Nanobody designs against ribosomal protein uL22

The target is large ribosomal subunit protein uL22 from Ehrlichia ruminantium.

Target sequence: MSKVLVEAKGMGLRSTPYKLNLVADLIRGKPVSVAVMYLKFCKKKSARYISKVLKSAIANAQANYSVDVDNLYIKEVLVGKSFSLRRIHARARGKACRVYKHYGNVIIKLFERV

Starting nanobody, numbered sequentially along the chain: EVQLVESGGGLVQPGGSLTLSCAASGSTSRINIMAWYRQAPGKKRELVAGINRRGYPAYADSVKGRFTISRDNAKNSVYLQMNSLRAEDTAVYYCAVLIFGPNWSDHWGQGTLVTVSS

The predicted pose of the binder on its target:
């Protein structure tokens, strides 16, 4: 049984899609309770972003469907590019430089498995 | 509210074994994860092992193959079988539970000391 029950999105997260995907790989296909444990082991900054999105997905499932969380599994974790901001930094030597700041998106889809 | 009582700590020689137990009481029907953390002197508390209600375990890399977590849902209890103990395993071990909801909450026991020394 693989019907998506709920999803939650984290948009404009201050991390690259590559870094977000490294953490996402830890939780793909796992029960949500196991995913929470693995995210607690993970020291990376992106784990905090993904944990927040996962918390939202679990809360949505509980609020909308009265589902037992022990029956929730991670169907998909989709990681994509959001945007990059070009910044111009003034320098003390009178020369501006450009800095790119990268943002990513995460979508977590959960399904119920009996 | 959930109350947690740990037991089983003590002094053991390197290479020895010890079993920690933790019983939960109170509002236990909402417990999703039962876990063991530890805190060695001068170090941050770290997650050692956890287990969900269906019995799926997870372990820190430092204890894989040596520690086994298990759970008895009828008794609302979690156990940590610790084998091949090393000096670096010396710590206060805390039982913890995680209840999922809009605001995830952790509840902690008072801890039990495990000392591994000759």
């Amino acid at each position: 049984m693989s019907k998506v029950l709920v999803e939650a999105k984290g948009m404009g997260l201050r991390s690259t899609p590559y870094k977000l995907n490294l953490v996402a790989d830890l939780i793909r296909g796992k029960p949500v309770s196991v995913a929470v444990m693995y995210l607690k082991f993970c020291k990376k900054k992106s784990a905090r972003y993904i944990s927040k999105v996962l918390k939202s997905a679990i809360a949505n499932a509980q609020a909308n469907y009265s589902v037992d969380v022990d029956n929730l599994y991670i169907k998909e974790v989709l990681v994509g590019k959001s945007f990059s901001l070009r910044r111009i930094h003034a320098r003390a030597r009178g020369k501006a430089c450009r800095v790119y700041k990268h943002y990513g998106n995460v979508i977590i889809k959960l399904f119920e498995r009996v | 509210e959930v109350q947690l009582v740990e037991s089983g700590g003590g002094l053991v020689q390197p290479g020895g074994s010890l079993t920690l137990s933790c019983a939960a009481s109170g509002s236990t029907s909402r417990i999703n994860i039962m876990a063991w953390y530890r805190q060695a002197p001068g170090k941050k508390r770290e997650l050692v092992a956890g287990i969900n209600r269906r019995g799926y375990p997870a372990y820190a890399d430092s204890v894989k193959g040596r520690f086994t977590i298990s759970r008895d849902n009828a008794k609302n209890s979690v156990y940590l079988q610790m084998n091949s103990l090393r000096a670096e395993d010396t710590a206060v071990y805390y039982c913890a539970v995680l209840i999922f909801g809009p605001n995830w909450s952790d509840h902690w026991g008072q801890g039990t000391l495990v000392t591994v020394s000759s």

All structures and outcomes here are computed predictions, not measurements, and real binding may differ.

1. Binder N52, in CDR2, hydrogen-bonds to target S33. How does N52->D alter recognition of the target? Result: Predicted recognition is about the same. Aspartate keeps the bond and rests against S33, suggesting that either small polar side chain serves. The starting design remains the current lead.

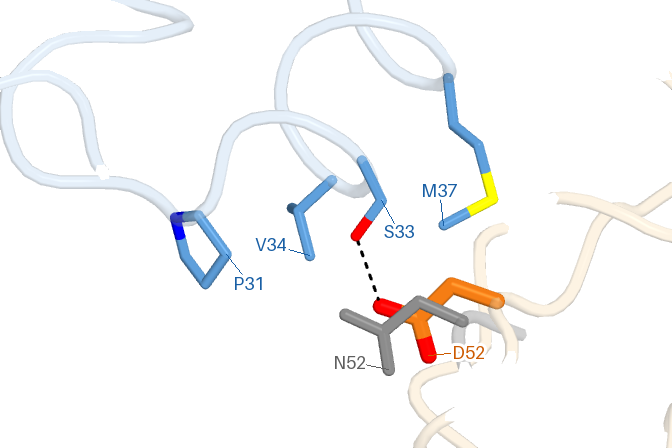
N52->D beside target P31, S33, V34 and M37, with the old side chain gray, the new one orange and target residues blue. Dashes in these pictures mark polar contacts in a single prediction; the discussion ignores those that don't recur across predictions.

2. Binder W104, in CDR3, lies against target V36, K55 and I58. What is the verdict on W104->Q? Result: Neutral in the prediction, so the lead stands. Glutamine only grazes K55, which suggests that the large ring contributes less than its contacts imply.

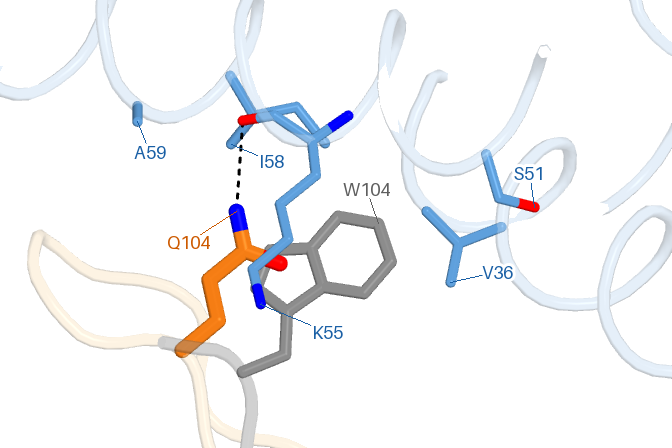
W104->Q with target V36, K55 and I58.

3. Binder Y59, in CDR2, just brushes target F41. Is Y59->Q expected to keep, gain or lose binding? Result: Likely to keep it. Glutamine is equally peripheral to F41, so probably little is at stake here. The swap is not carried forward.

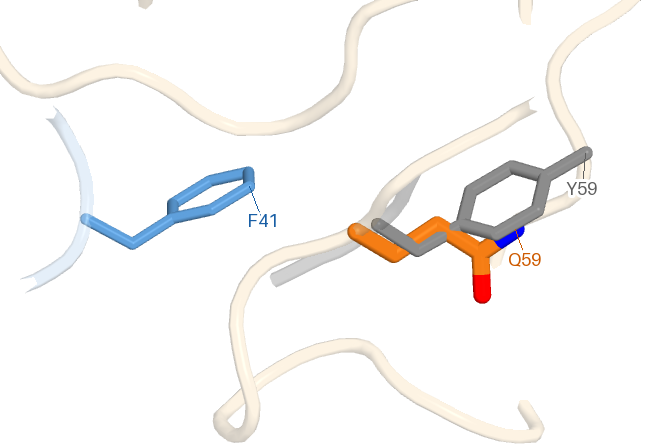
Y59->Q with target F41.

4. Binder G101, in CDR3, scarcely reaches target Q62. Would G101->S hurt the binder's grip? Result: No, predicted binding holds steady. Binder L98 now meets target K40, but serine engages Q62 no more than glycine does. The lead is unchanged.

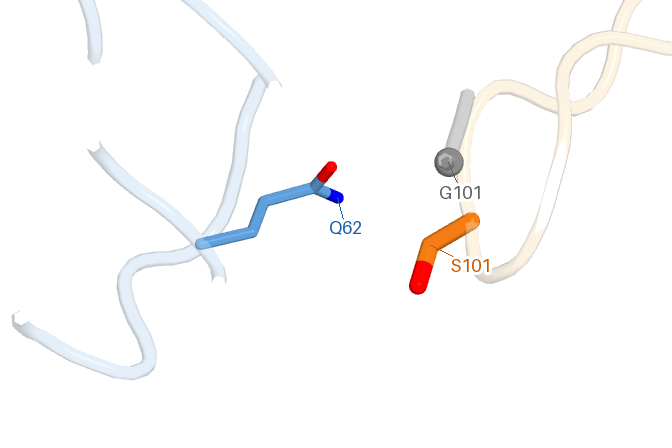
G101->S with target Q62.

5. Binder D106, in CDR3, forms a salt bridge with target K40. Is D106->E enhancing, neutral or detrimental for affinity? Result: Enhancing, as modelled, and this design becomes the current lead. Glutamate keeps the bridge, and binder framework residue L47 also settles against K40. The extra methylene may let the charges pair more comfortably. The L47 contact alone is an unlikely explanation, since it also appears in neutral designs 1 and 3.

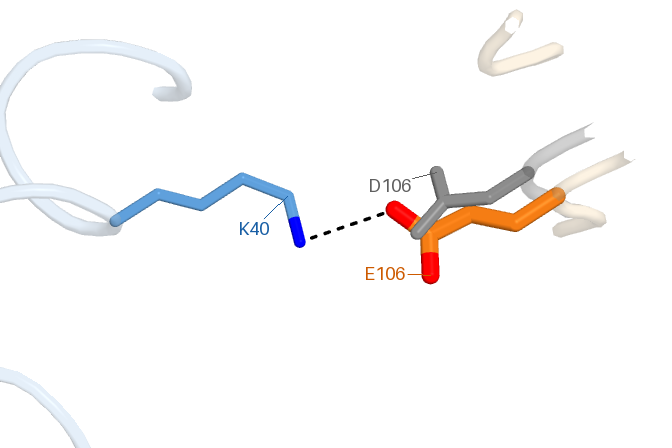
D106->E with target K40.

6. Consider Y59->F, where the binder's tyrosine skims target F41. Does it raise, lower or preserve binding? Result: It preserves predicted binding, and the lead stays. Phenylalanine also makes little contact, so the hydroxyl seems dispensable. A new salt bridge from binder R30 to target D68 brings no evident gain.

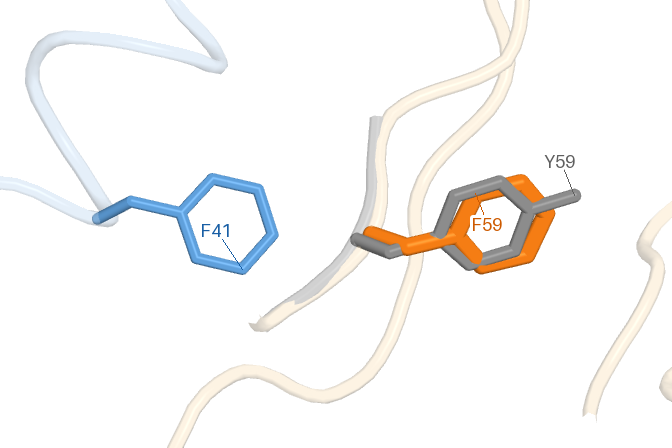
Y59->F with target F41.

7. Binder W104 rests on target V36 and K55, while binder E106 pairs with target K40. How do W104->D and E106->Y together alter recognition? Result: Predicted recognition worsens, and neither swap is kept. D104 hardly reaches K55, and Y106 lies against K40 with a hydrogen bond in place of the salt bridge. Since design 2 tolerates losing the tryptophan, the missing charge pair is a plausible cause, though the new acid at 104 may also matter.

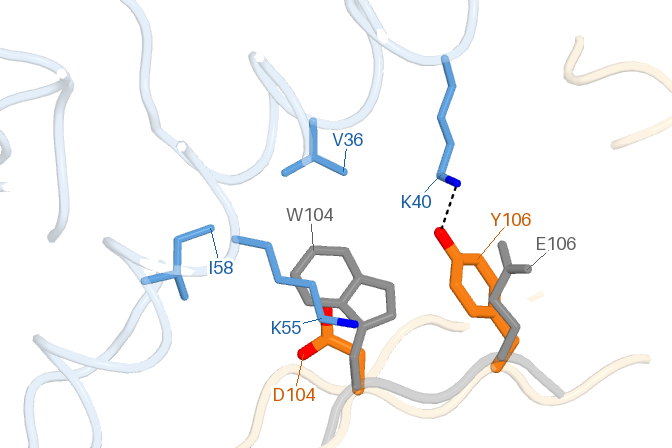
W104->D and E106->Y with target V36, K40, K55 and I58.

8. In CDR2, binder N52 hydrogen-bonds to target S33, and binder R54 to target N71 and the backbone of D70. What is the verdict on N52->L with R54->Q? Result: Predicted to be neutral, leaving the lead in place. L52 sits against target S33, V34 and M37, while Q54 only skirts D70. Binder R30 gains salt bridges to target D68 and D70, which may help offset the lost hydrogen bonds.

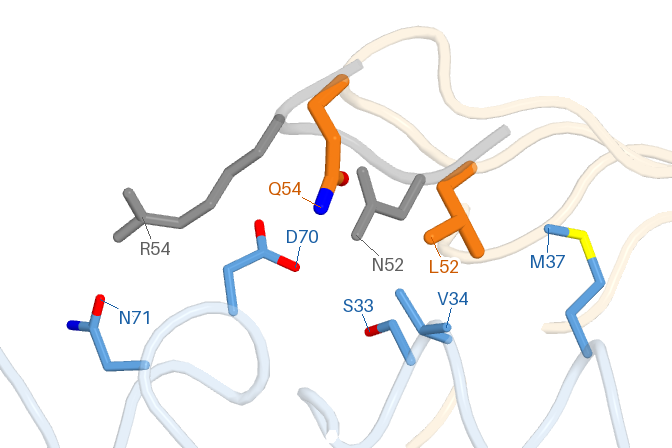
N52->L and R54->Q with target S33, V34, M37, D70 and N71.

9. Also in CDR2, binder I51 grazes target M37, and binder Y56 lies on target V34 and hydrogen-bonds to target Y38. Is a design with I51->F and Y56->F expected to keep, gain or lose binding? Result: Likely to keep it. F51 stays marginal, and F56 moves onto target P31 and Y73. Binder L47 leaves target K40 and F41, but binder Y37 picks up F41, so gains and losses may balance. Neither swap is kept.

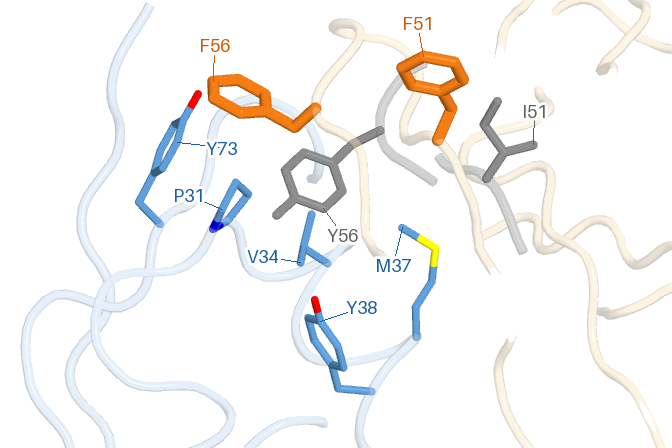
I51->F and Y56->F with target P31, V34, M37, Y38 and Y73.

10. Binder G50, in CDR2, has minimal contact with target M37, and binder E106 bridges to target K40. Would G50->W with E106->Q hurt the grip? Result: Yes, predicted binding weakens, so the lead stands. W50 presses on target V34, M37 and Y38, the binder shifts position, and Q106 holds K40 by only a hydrogen bond. Added bulk, lost charge or both could be responsible.

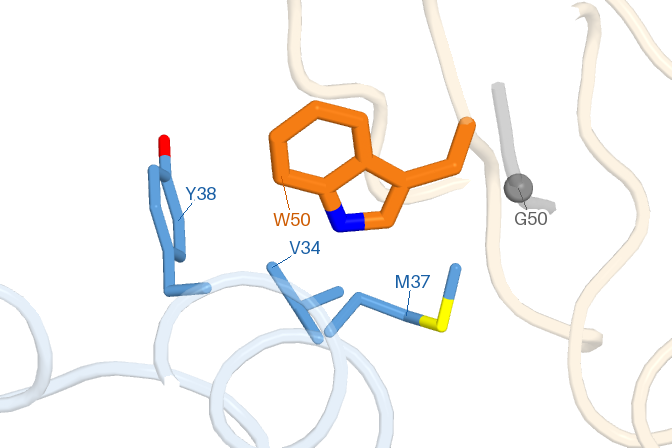
G50->W with target V34, M37 and Y38.

11. Binder R53, in CDR2, lies against target D70 in a salt bridge, and binder P102, in CDR3, touches target Q62. Is R53->Y with P102->V enhancing, neutral or detrimental? Result: Enhancing for computed affinity, and both swaps join the current lead. V102 nestles against target A59 and A63 and makes a backbone hydrogen bond to Q62. Unlike proline, valine has a backbone NH to donate, which may explain that bond. Y53 only brushes D70, but CDR1 steps in: binder R30 bridges to target D68 and D70, and binder N32 hydrogen-bonds to D70. Neither swap can be credited alone.

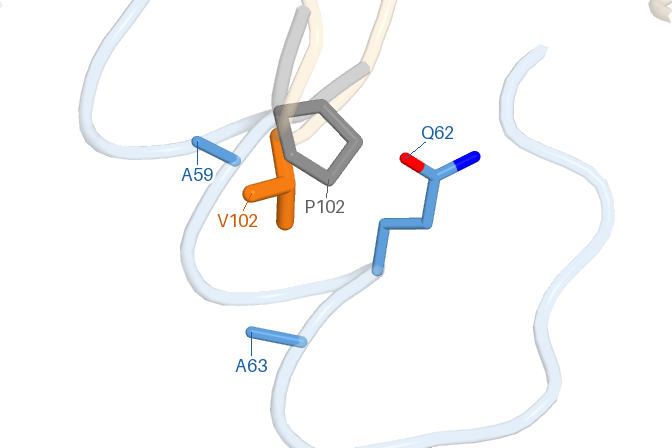
P102->V with target A59, Q62 and A63.

12. Consider A58->Y, where the binder's CDR2 alanine tucks against target M37, Y38 and F41. Does it raise, lower or preserve binding? Result: It lowers predicted binding sharply and is dropped. Of those partners tyrosine keeps only Y38, the binder shifts, and binder Y56 loses its hydrogen bond to Y38. The rigid ring is probably too large for this spot on the helix.

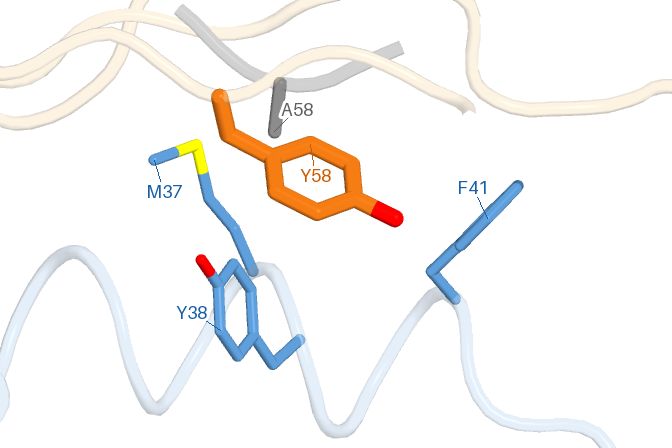
A58->Y with target M37, Y38 and F41.

13. Binder R54 hydrogen-bonds to the target's N71 and D70 backbone. How does R54->K alter recognition? Result: Modelled recognition is essentially unchanged, and the lead stays. Lysine keeps these bonds and leans on D70, so either long, positive donor appears adequate.

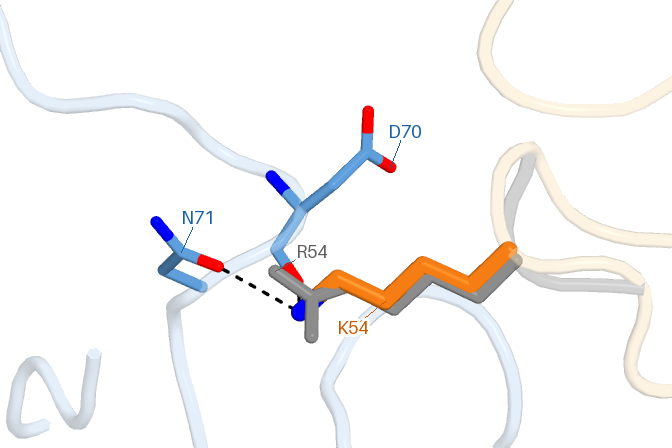
R54->K with target D70 and N71.

14. Binder R54 bonds to target D70 and N71, while binder Y56 contacts target V34 and Y38. What is the verdict on R54->K with Y56->F? Result: Neutral as computed, and neither is kept. K54 retains the hydrogen bonds. F56 stays on V34 but lacks the hydroxyl that bonds to Y38, suggesting that this bond adds little.

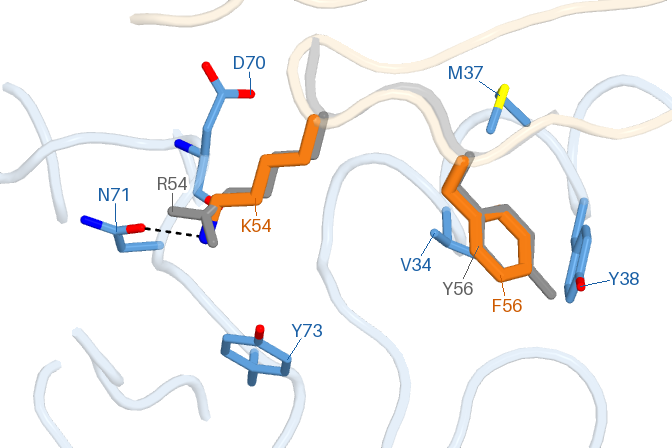
R54->K and Y56->F with target V34, Y38, D70 and N71.

15. Binder F100, in CDR3, sits among target S33, V36 and V69. Is F100->L expected to keep, gain or lose binding? Result: Likely to gain binding, and this design becomes the current lead. Leucine touches the same residues, so the contacts do not explain the gain. A smaller, more flexible hydrophobic side chain may simply fit better between the valines.

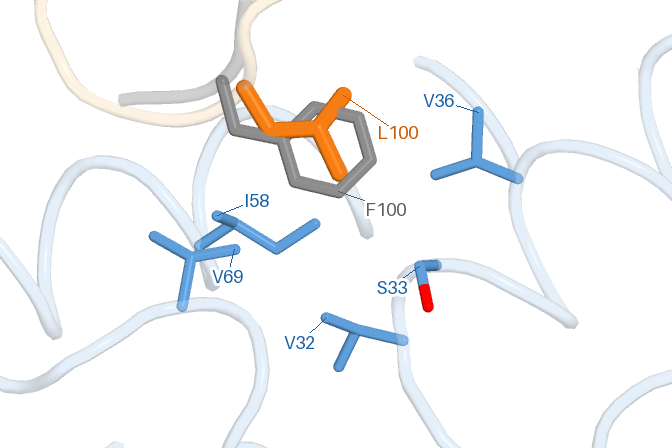
F100->L with target V32, S33, V36, I58 and V69.

16. Binder A58 meets target M37, Y38 and F41. Would A58->L hurt the grip? Result: No, binding is expected to hold steady, and the lead keeps alanine. Leucine retains those partners, although binder Y56 loses its bond to Y38 and binder A60 leaves F41. The site seems to accommodate a flexible aliphatic group far better than tyrosine, without rewarding the added size.

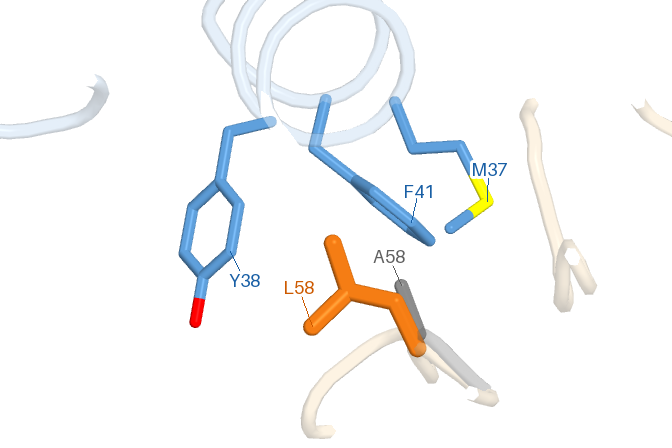
A58->L with target M37, Y38 and F41.

17. Binder N32, in CDR1, hydrogen-bonds to target D70, and binder L100 contacts target S33, V36 and V69. Is N32->R with L100->Y enhancing, neutral or detrimental? Result: Strongly detrimental to predicted affinity, so both are dropped. R32 forms a salt bridge with D70, but binder R30 loses its bridges to target D68 and D70. Y100 trades target V36 for I58, and binder V102 leaves target A59. The arginines may compete, or tyrosine may be too bulky and polar for its site. This design cannot separate the two.

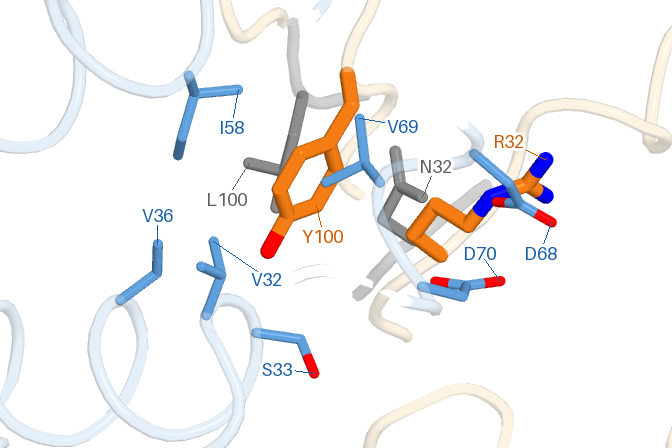
N32->R and L100->Y with target S33, V36, I58, D68, V69 and D70.

18. Consider N52->L alone, where the binder's asparagine hydrogen-bonds to target S33. Does it raise, lower or preserve binding? Result: It lowers predicted binding, and the lead stands. Leucine contacts target S33, V34 and M37 but gives up the bond, while binder I33, Y53 and A58 lose packing against target S33, D70 and Y38, respectively. The same swap is tolerated in design 8, alongside R54->Q on an earlier lead, so its cost probably depends on its neighbours.

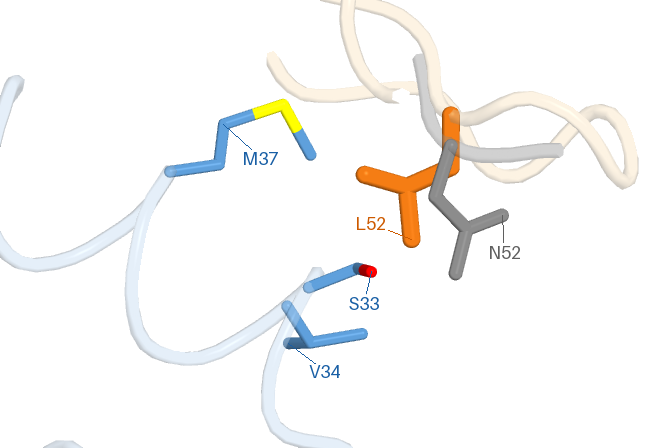
N52->L with target S33, V34 and M37.

The best overall is design 15, which carries R53->Y, F100->L, P102->V and D106->E. It is predicted to be far better than the start, with a confidently modelled interface.

Final sequence: EVQLVESGGGLVQPGGSLTLSCAASGSTSRINIMAWYRQAPGKKRELVAGINYRGYPAYADSVKGRFTISRDNAKNSVYLQMNSLRAEDTAVYYCAVLILGVNWSEHWGQGTLVTVSS

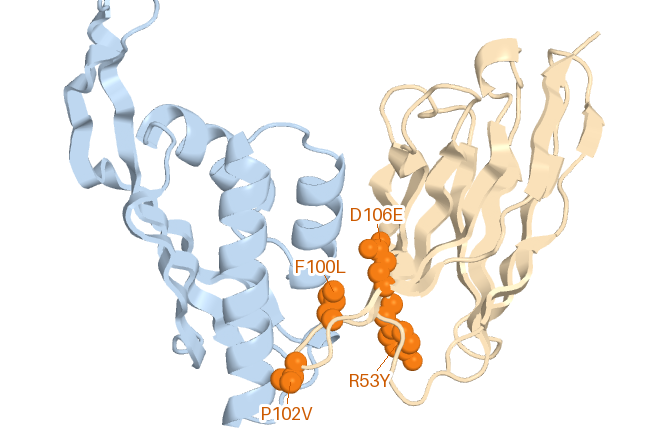
The final complex, with the target pale blue, the binder pale orange and side chains that differ from the start as orange spheres.

On this mostly helical site, the predictions favor compact hydrophobic contacts together with charge pairs. The clearest single preferences are binder E106 over aspartate opposite target K40, and binder L100 over phenylalanine against target S33, V36 and V69. Binder Y53 and V102 are favored as a pair, with the valine on target A59, Q62 and A63, and binder R30 and N32 serving the target's acidic D68 and D70 patch. Binder I33, L47, Y56, A58 and A60 cover the target helix from S33 to F41. There, binder position 58 suits alanine or leucine, and 52 is safest as a small polar partner for S33.

The predictions are largely indifferent to the swaps tried at binder positions 51, 54, 56, 59 and 101, and to glutamine at 104. They argue strongly against tyrosine at 58 and against combining R32 with Y100. They also disfavor leucine at 52 in the final design, and both paired swaps that remove the negative charge at 106.